# Mutating a helical minibinder against a Bet v I/major latex protein domain

The target was a Bet v I/major latex protein domain-containing protein from flowering plants (Mesangiospermae), and the sequence used may represent just one domain of it. Its binding site combined helices and loops, with aromatic rings and prolines lying among polar and charged side chains.

Target sequence: MASNGKIEADLEVKSSTNKIWDIILDSATMFPKIFTEQYKSIEVLEGDGKSVGSIKLIKYQEGVPNVTFSKEKVETVDETNKSLTYSVIEGELLNYYKNFKVNVIVSAKGDGSLVKLSCEFEKASEEIPDPSNIKDFAVKSFQDLDAYILTKA

Starting binder, 69 residues: SEEEEEEVEELVDEAERAIERLARRGLRGDARRFREEVREIRNNPDLTDEQKNWRLYYVILKVRLALSQ

Folding the sequences together gives this model.
Amino acid sequence: MASNGKIEADLEVKSSTNKIWDIILDSATMFPKIFTEQYKSIEVLEGDGKSVGSIKLIKYQEGVPNVTFSKEKVETVDETNKSLTYSVIEGELLNYYKNFKVNVIVSAKGDGSLVKLSCEFEKASEEIPDPSNIKDFAVKSFQDLDAYILTKA
Amino acid sequence: SEEEEEEVEELVDEAERAIERLARRGLRGDARRFREEVREIRNNPDLTDEQKNWRLYYVILKVRLALSQ
């Protein structure tokens, strides 16, 4: 029996909301530069890579196990609230989690920012665990993103 | 790290439990191959603990997908 699920994570970071948001929107350029051990390349297949309907092809580094690529579609972008949702429309991940969508919201907190991540999905079966490994990877990635911004400032 | 090493052993235990379920359903050839994969990952001197965690996570996914069929 397939089941719907949701996991969430919050991360406090030191960088300003605008700096984090700009990198998220420009991820096709920036993520391969920041996360060199995970991303080999990100190519924009449709649209500009930032606006709703854009499709990006992510190719993973050879050391990343069991995934070689993903195609992601930008589903929503809210510039005012710094919120973006994307869905995974192709890739090995879909063997385990159907209708996989990620939302990222960046808001001010103190002198820095709060990054809220949520992931919605349909498990291929009830035997499939929640994607906690993907959640941990995302948290680590935003910690590294924050460090990147701080060293370039 | 010690925390990452502990996570490796937790994932090994989880994988082995799922593999045993697969064996009890009569899929002994598949179970043997998955056990070999877990052993190879766990004992690979060229992998960091983080790399082992990622690979073990996917062994668990593959075994559980097989259990769901």

The binder met this site mainly through its third helix. Binder W54 lay against target P65, N133 and F137, the middle of the helix covered target Y96 and Y97, and its end approached the target loop bearing S125 and E127.

Structures and outcomes alike were computed, with a model's assessment of the interface standing in for an assay. Each step mutated the best design so far, called the parent, and was compared with it.

## Step 1: L61W

Binder L61, midway along helix 3, rested on target Y96 and P129. Replacing it with tryptophan reduced predicted binding. The variant could not be placed reliably on the target, perhaps because an indole ring fitted poorly in the space leucine had occupied.

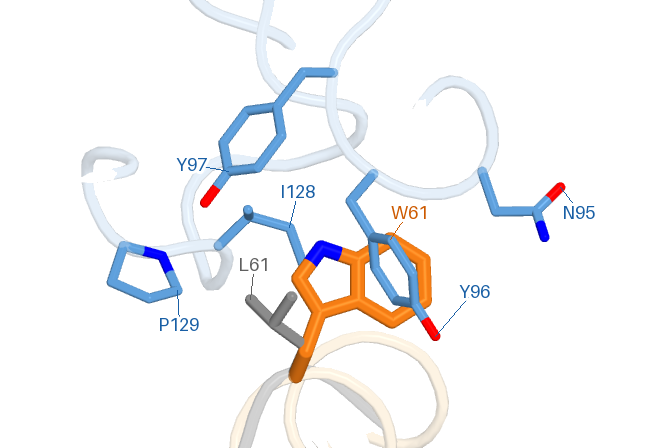
L61W overlaid on the parent's pose near target Y96, Y97 and P129, with the old side chain gray, the new one orange and target residues blue. The close-ups each come from a single predicted structure, whose polar contacts are dashed; some don't hold up in repeat predictions, and the text doesn't count them.

## Step 2: Y57S

One turn earlier, binder Y57 hydrogen-bonded to target Y97 and lay against N133. The serine variant came out behind in the prediction, with no dependable pose. Serine retained a hydroxyl but probably lacked the reach and packing surface of the ring.

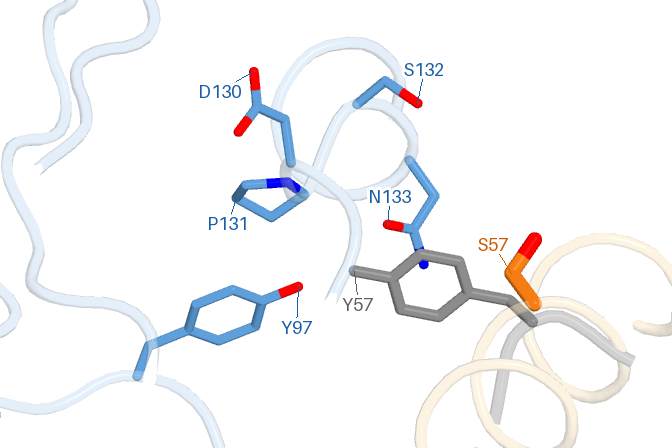
Y57S beside target Y97, P131 and N133.

## Step 3: R21H and Y58T

Binder R21 in helix 1 formed a salt bridge with target E127, while binder Y58 in helix 3 touched target N66. The calculation disfavored the histidine and threonine pair and left its placement uncertain. Loss of the charge, the ring or both could have been responsible.

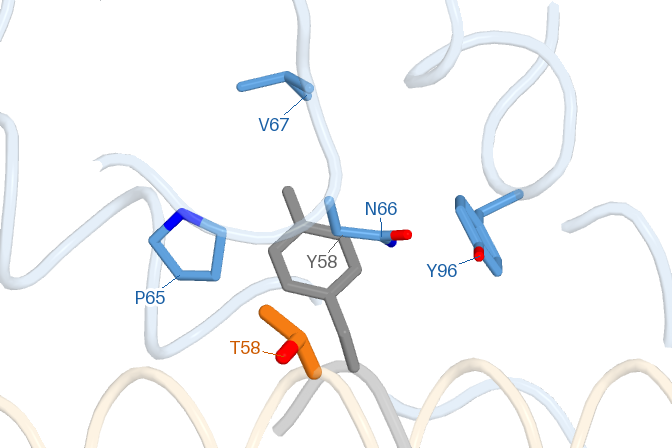
Y58T near target P65, N66, V67 and Y96.

## Step 4: L61M

Methionine replaced the binder leucine lying against target Y96 and P129. This variant was predicted to bind worse, and no reliable complex emerged. Hydrophobicity alone was apparently insufficient, since methionine is also nonpolar but is unbranched and more flexible.

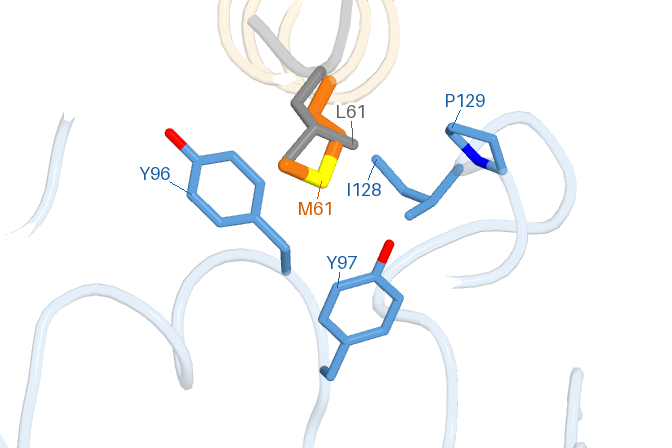
L61M among target Y96, Y97, I128 and P129.

## Step 5: Y58L

Binder Y58, in contact with target N66, was changed by itself to leucine. Predicted binding was reduced. Without a trustworthy pose the cause remained open, although a shorter aliphatic group may have been a poor substitute for a flat ring.

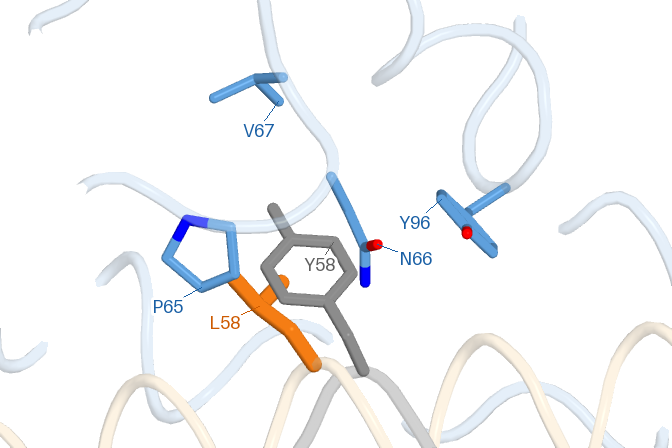
Y58L near target P65, N66, V67 and Y96.

## Step 6: R21N and S68H

Binder R21, paired with target E127, became asparagine. Binder S68, which hydrogen-bonded to target S125 and touched E127 from the end of helix 3, became histidine. The double mutant fell behind in the prediction and had no well-defined pose. Either mutation could have loosened the hold on this target loop.

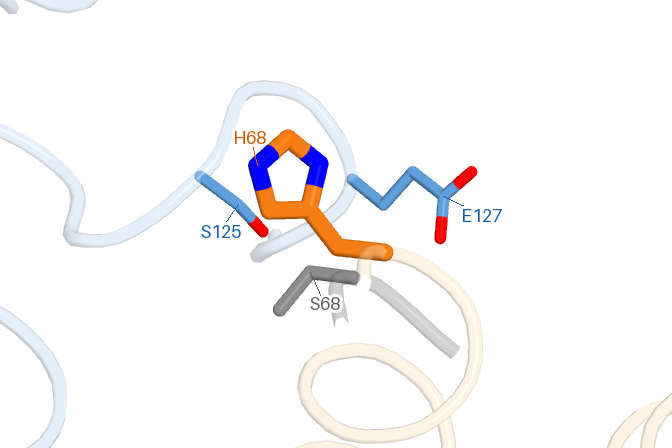
S68H beside target S125 and E127.

## Step 7: S68Y

Tyrosine alone replaced binder S68 next to target S125 and E127. The calculation disfavored it and gave no credible arrangement of the chains. A hydroxyl at the end of a large ring probably could not reproduce serine's close hydrogen bond.

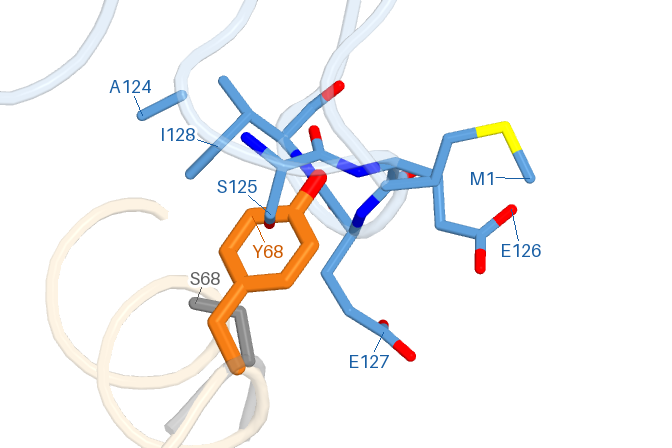
S68Y overlaid on the parent's pose near target A124, S125, E126 and E127.

## Step 8: E50W

Binder E50, near the start of helix 3, had no consistent contact with the target. With tryptophan there, predicted binding was greatly improved, and this variant replaced the starting design as the parent.

W50 packed against target Q38, F137 and K140. Elsewhere, binder Q51 reached target G63, and binder W54 and Y57 both gained contact with target I134. An indole offers a broad face to a phenyl ring and to the aliphatic stem of lysine, so it probably anchored this end of the helix and helped its neighbors settle.

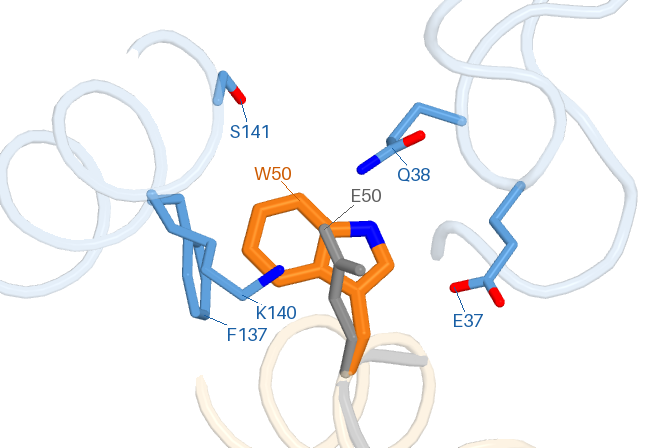
E50W near target Q38, F137 and K140, with the old binder overlaid on the new pose.

## Step 9: L67D

Binder L67, late in helix 3, leaned on target E127. The aspartate variant was predicted to bind far worse than the W50 parent and could not be positioned with confidence. The mutation likely both removed packing and set a negative charge beside the target's glutamate.

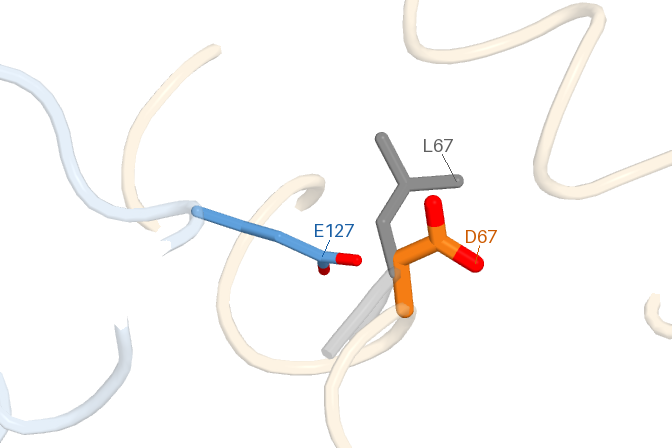
L67D beside target E127.

## Step 10: R64L and L65V

In helix 3, binder R64 hydrogen-bonded to the backbone of target E127 and touched E127 and P129, while binder L65 covered target Y96 and I128. Changing them to leucine and valine greatly reduced predicted binding, leaving no reliable pose. Leucine's side chain cannot donate a hydrogen bond and valine has less reach than leucine, but their separate costs were unknown.

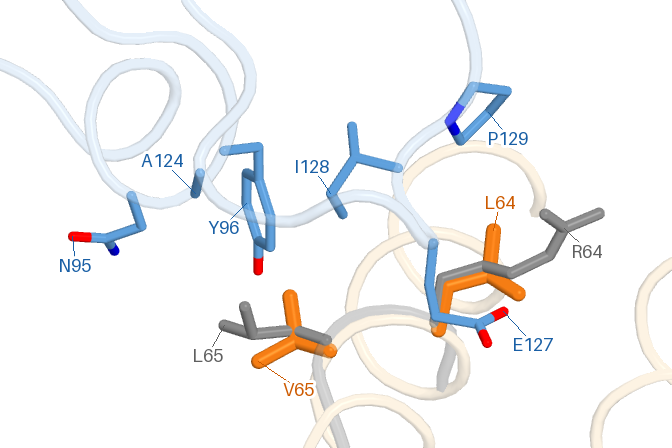
R64L and L65V near target Y96, E127, I128 and P129.

## Step 11: Y58F

In the W50 parent, binder Y58 lay against target E92 and Y96. Removing its hydroxyl left predicted binding essentially unchanged, and tyrosine was retained. F58 touched the same target residues as well as L93, suggesting that the ring mattered more than the hydroxyl.

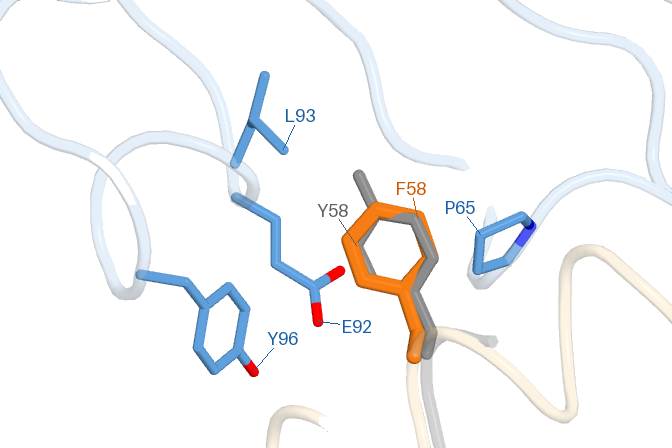
Y58F beside target E92, L93 and Y96.

## Step 12: L61F

Binder L61, now nestled among target Y96, Y97 and P129, became phenylalanine. The variant came out far behind in the prediction, with its placement unresolved. As with tryptophan, a rigid ring was probably the wrong shape for this space, despite the aromatic surroundings.

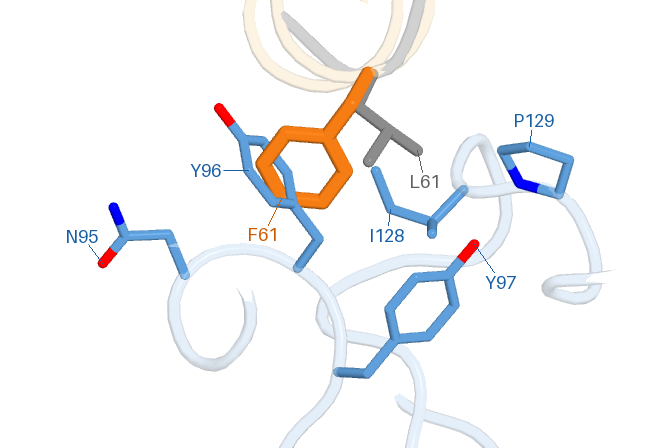
L61F overlaid on the parent's pose near target Y96, Y97 and P129.

## Step 13: L65K

Lysine replaced binder L65, which had packed against target Y96 and I128. The calculation disfavored the change. K65 still touched target Y96 and added a hydrogen bond to the backbone of N95, but it lost I128. The polar contact apparently did not repay the loss of nonpolar packing.

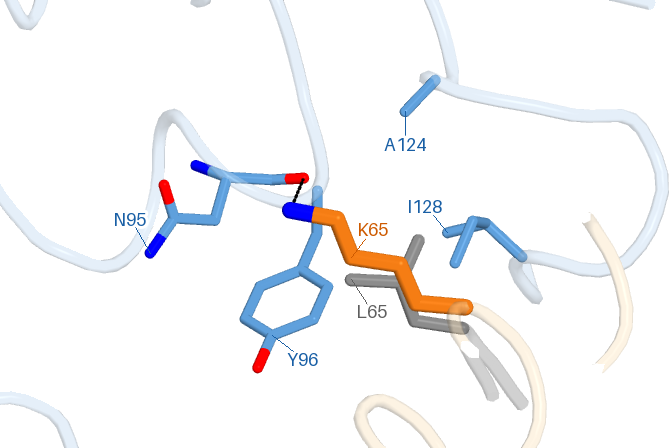
L65K near target N95, Y96 and I128.

## Step 14: N53A and Y57F

Binder N53 in helix 3 had no persistent target partner, whereas binder Y57 hydrogen-bonded to target Y97 and touched N133 and I134. With alanine and phenylalanine in their places, the design was predicted to bind better and became the parent.

A53 only grazed target N133. F57 gave up the hydrogen bond but packed against target P131, N133 and I134, and binder Q51 lost contact with target G63. Shedding polar groups may have made this face cheaper to bury, although neither mutation could be credited alone.

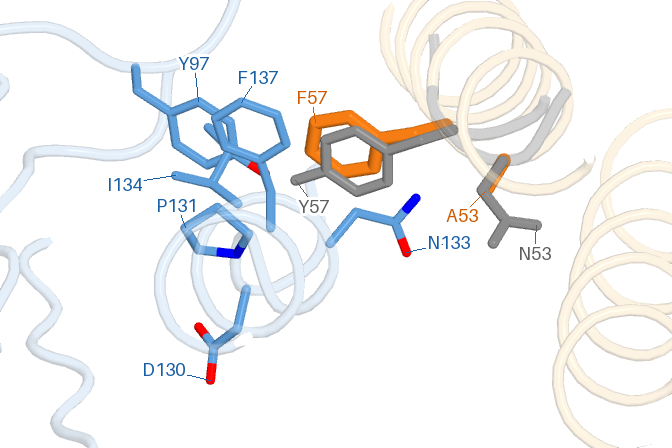
N53A and Y57F near target Y97, P131, N133, I134 and F137.

## Step 15: L11Q

Binder L11 in helix 1 touched target N133. Glutamine made no appreciable difference to predicted binding, so the parent kept leucine. Q11 merely brushed N133, which suggested that this peripheral contact contributed little.

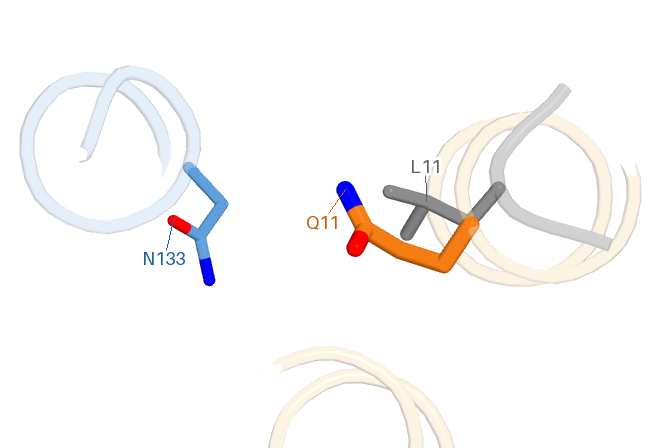
L11Q beside target N133.

## Step 16: L61M

Methionine again replaced binder L61 against target Y96, Y97 and P129, this time in the parent carrying W50, A53 and F57. Predicted binding was sharply reduced. M61 kept both target tyrosines but lost P129, supporting the inference that leucine's branched tip suited the space between them and the proline.

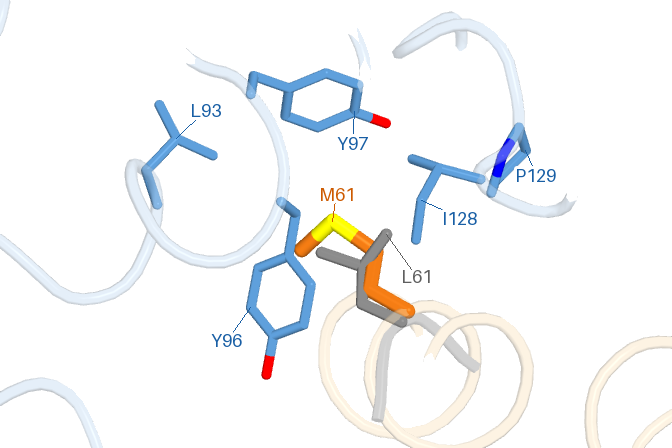
L61M among target L93, Y96, Y97 and P129.

## Step 17: A53G and Y58T

Binder A53, in marginal contact with target N133, became glycine. Binder Y58, by now lying across target V67, E92, L93 and Y96, became threonine. The calculation strongly disfavored the pair.

G53 had no lasting contact, and T58 touched only target N66. Binder W54 gained target P65, binder F57 exchanged target I134 for P129, and binder L61 and R64 lost target Y97 and I128, respectively. Removing the ring may have shifted the helix, and glycine may have destabilized it, but the effects could not be separated.

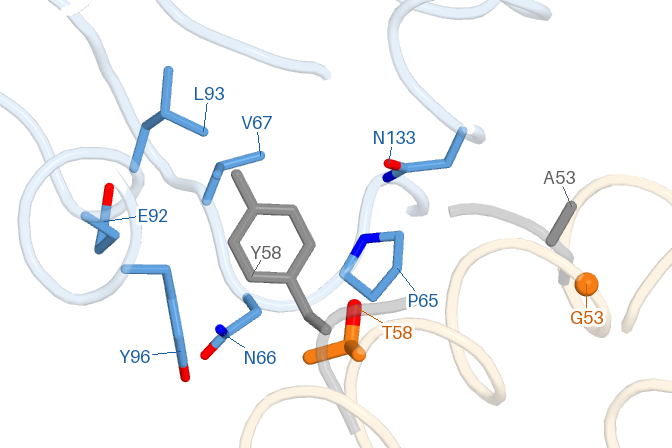
A53G and Y58T near target N66, V67, E92, L93, Y96 and N133.

## Step 18: R55S

Binder R55 in helix 3 lay along target G63, V64 and P65 and hydrogen-bonded to the G63 backbone. Serine came out ahead in the prediction and was carried into the new parent.

S55 still touched target P65 and formed hydrogen bonds with its backbone and with N66. In helix 2, binder E37 gained a hydrogen bond to target N66 and binder I41 met target P65, while binder L47 reached target V64. The smaller side chain probably let this target loop settle closer to the binder.

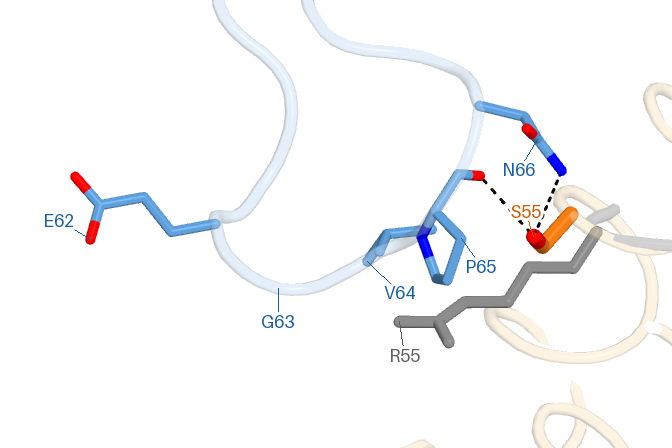
R55S beside target G63, V64, P65 and N66.

## Step 19: L47V

Binder L47, in the loop before helix 3, rested on target V64 and P65. Shortening it to valine reduced predicted binding, and leucine stayed. V47 touched target G63 instead. Binder Q51 gained target G63 and binder W54 traded target V67 for V64, while target P65 lost its packing with binder I41 and its hydrogen bond with binder S55. Leucine's reach may have held the target loop in register.

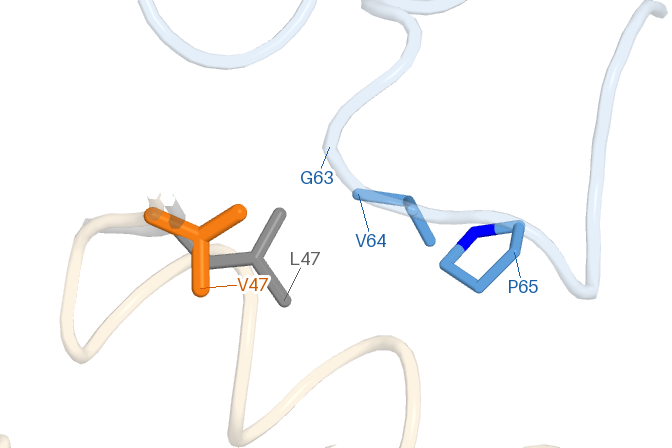
L47V near target G63, V64 and P65.

## The resulting design

The best design came from step 18. It carried E50W, N53A, R55S and Y57F and was predicted to bind far better than the start, with a confidently modelled interface.

Final binder: SEEEEEEVEELVDEAERAIERLARRGLRGDARRFREEVREIRNNPDLTDWQKAWSLFYVILKVRLALSQ

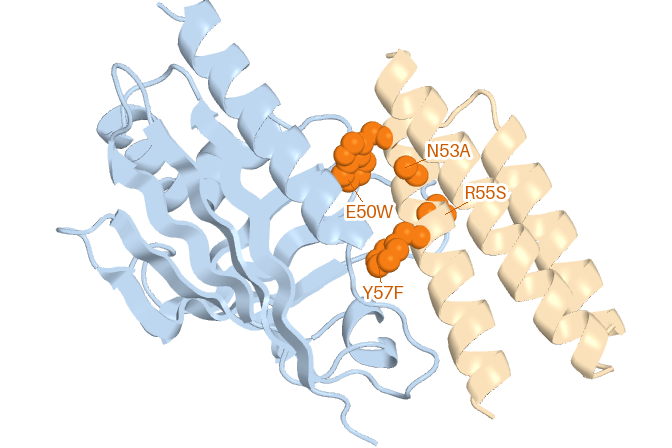
The final complex, with the target pale blue, the binder pale orange and the side chains changed by E50W, N53A, R55S and Y57F as orange spheres.

## What this target wants from a binder

The predictions favored a largely hydrophobic face on binder helix 3. Tryptophan at 50, against target F137, gave the largest gain and sat beside binder W54, which was never varied. Position 58 was best served by an aromatic ring, with or without a hydroxyl, and phenylalanine at 57 was favored together with alanine at 53. Against target Y96, leucine was preferred at both 61 and 65.

The flanking target loops called for different chemistry. Around target P65 and N66, the calculation favored a small hydrogen-bonding serine at binder position 55 and a leucine at 47. Around target E127, it favored keeping binder L67 and S68. Binder R21 and R64 supplied a salt bridge and a backbone hydrogen bond there, although they were changed only alongside other residues.

The predictions argued against tryptophan, phenylalanine or methionine at binder position 61, loss of the rings at 57 and 58, valine at 47, lysine at 65, a bulky ring at 68, and an acidic side chain at 67 facing target E127.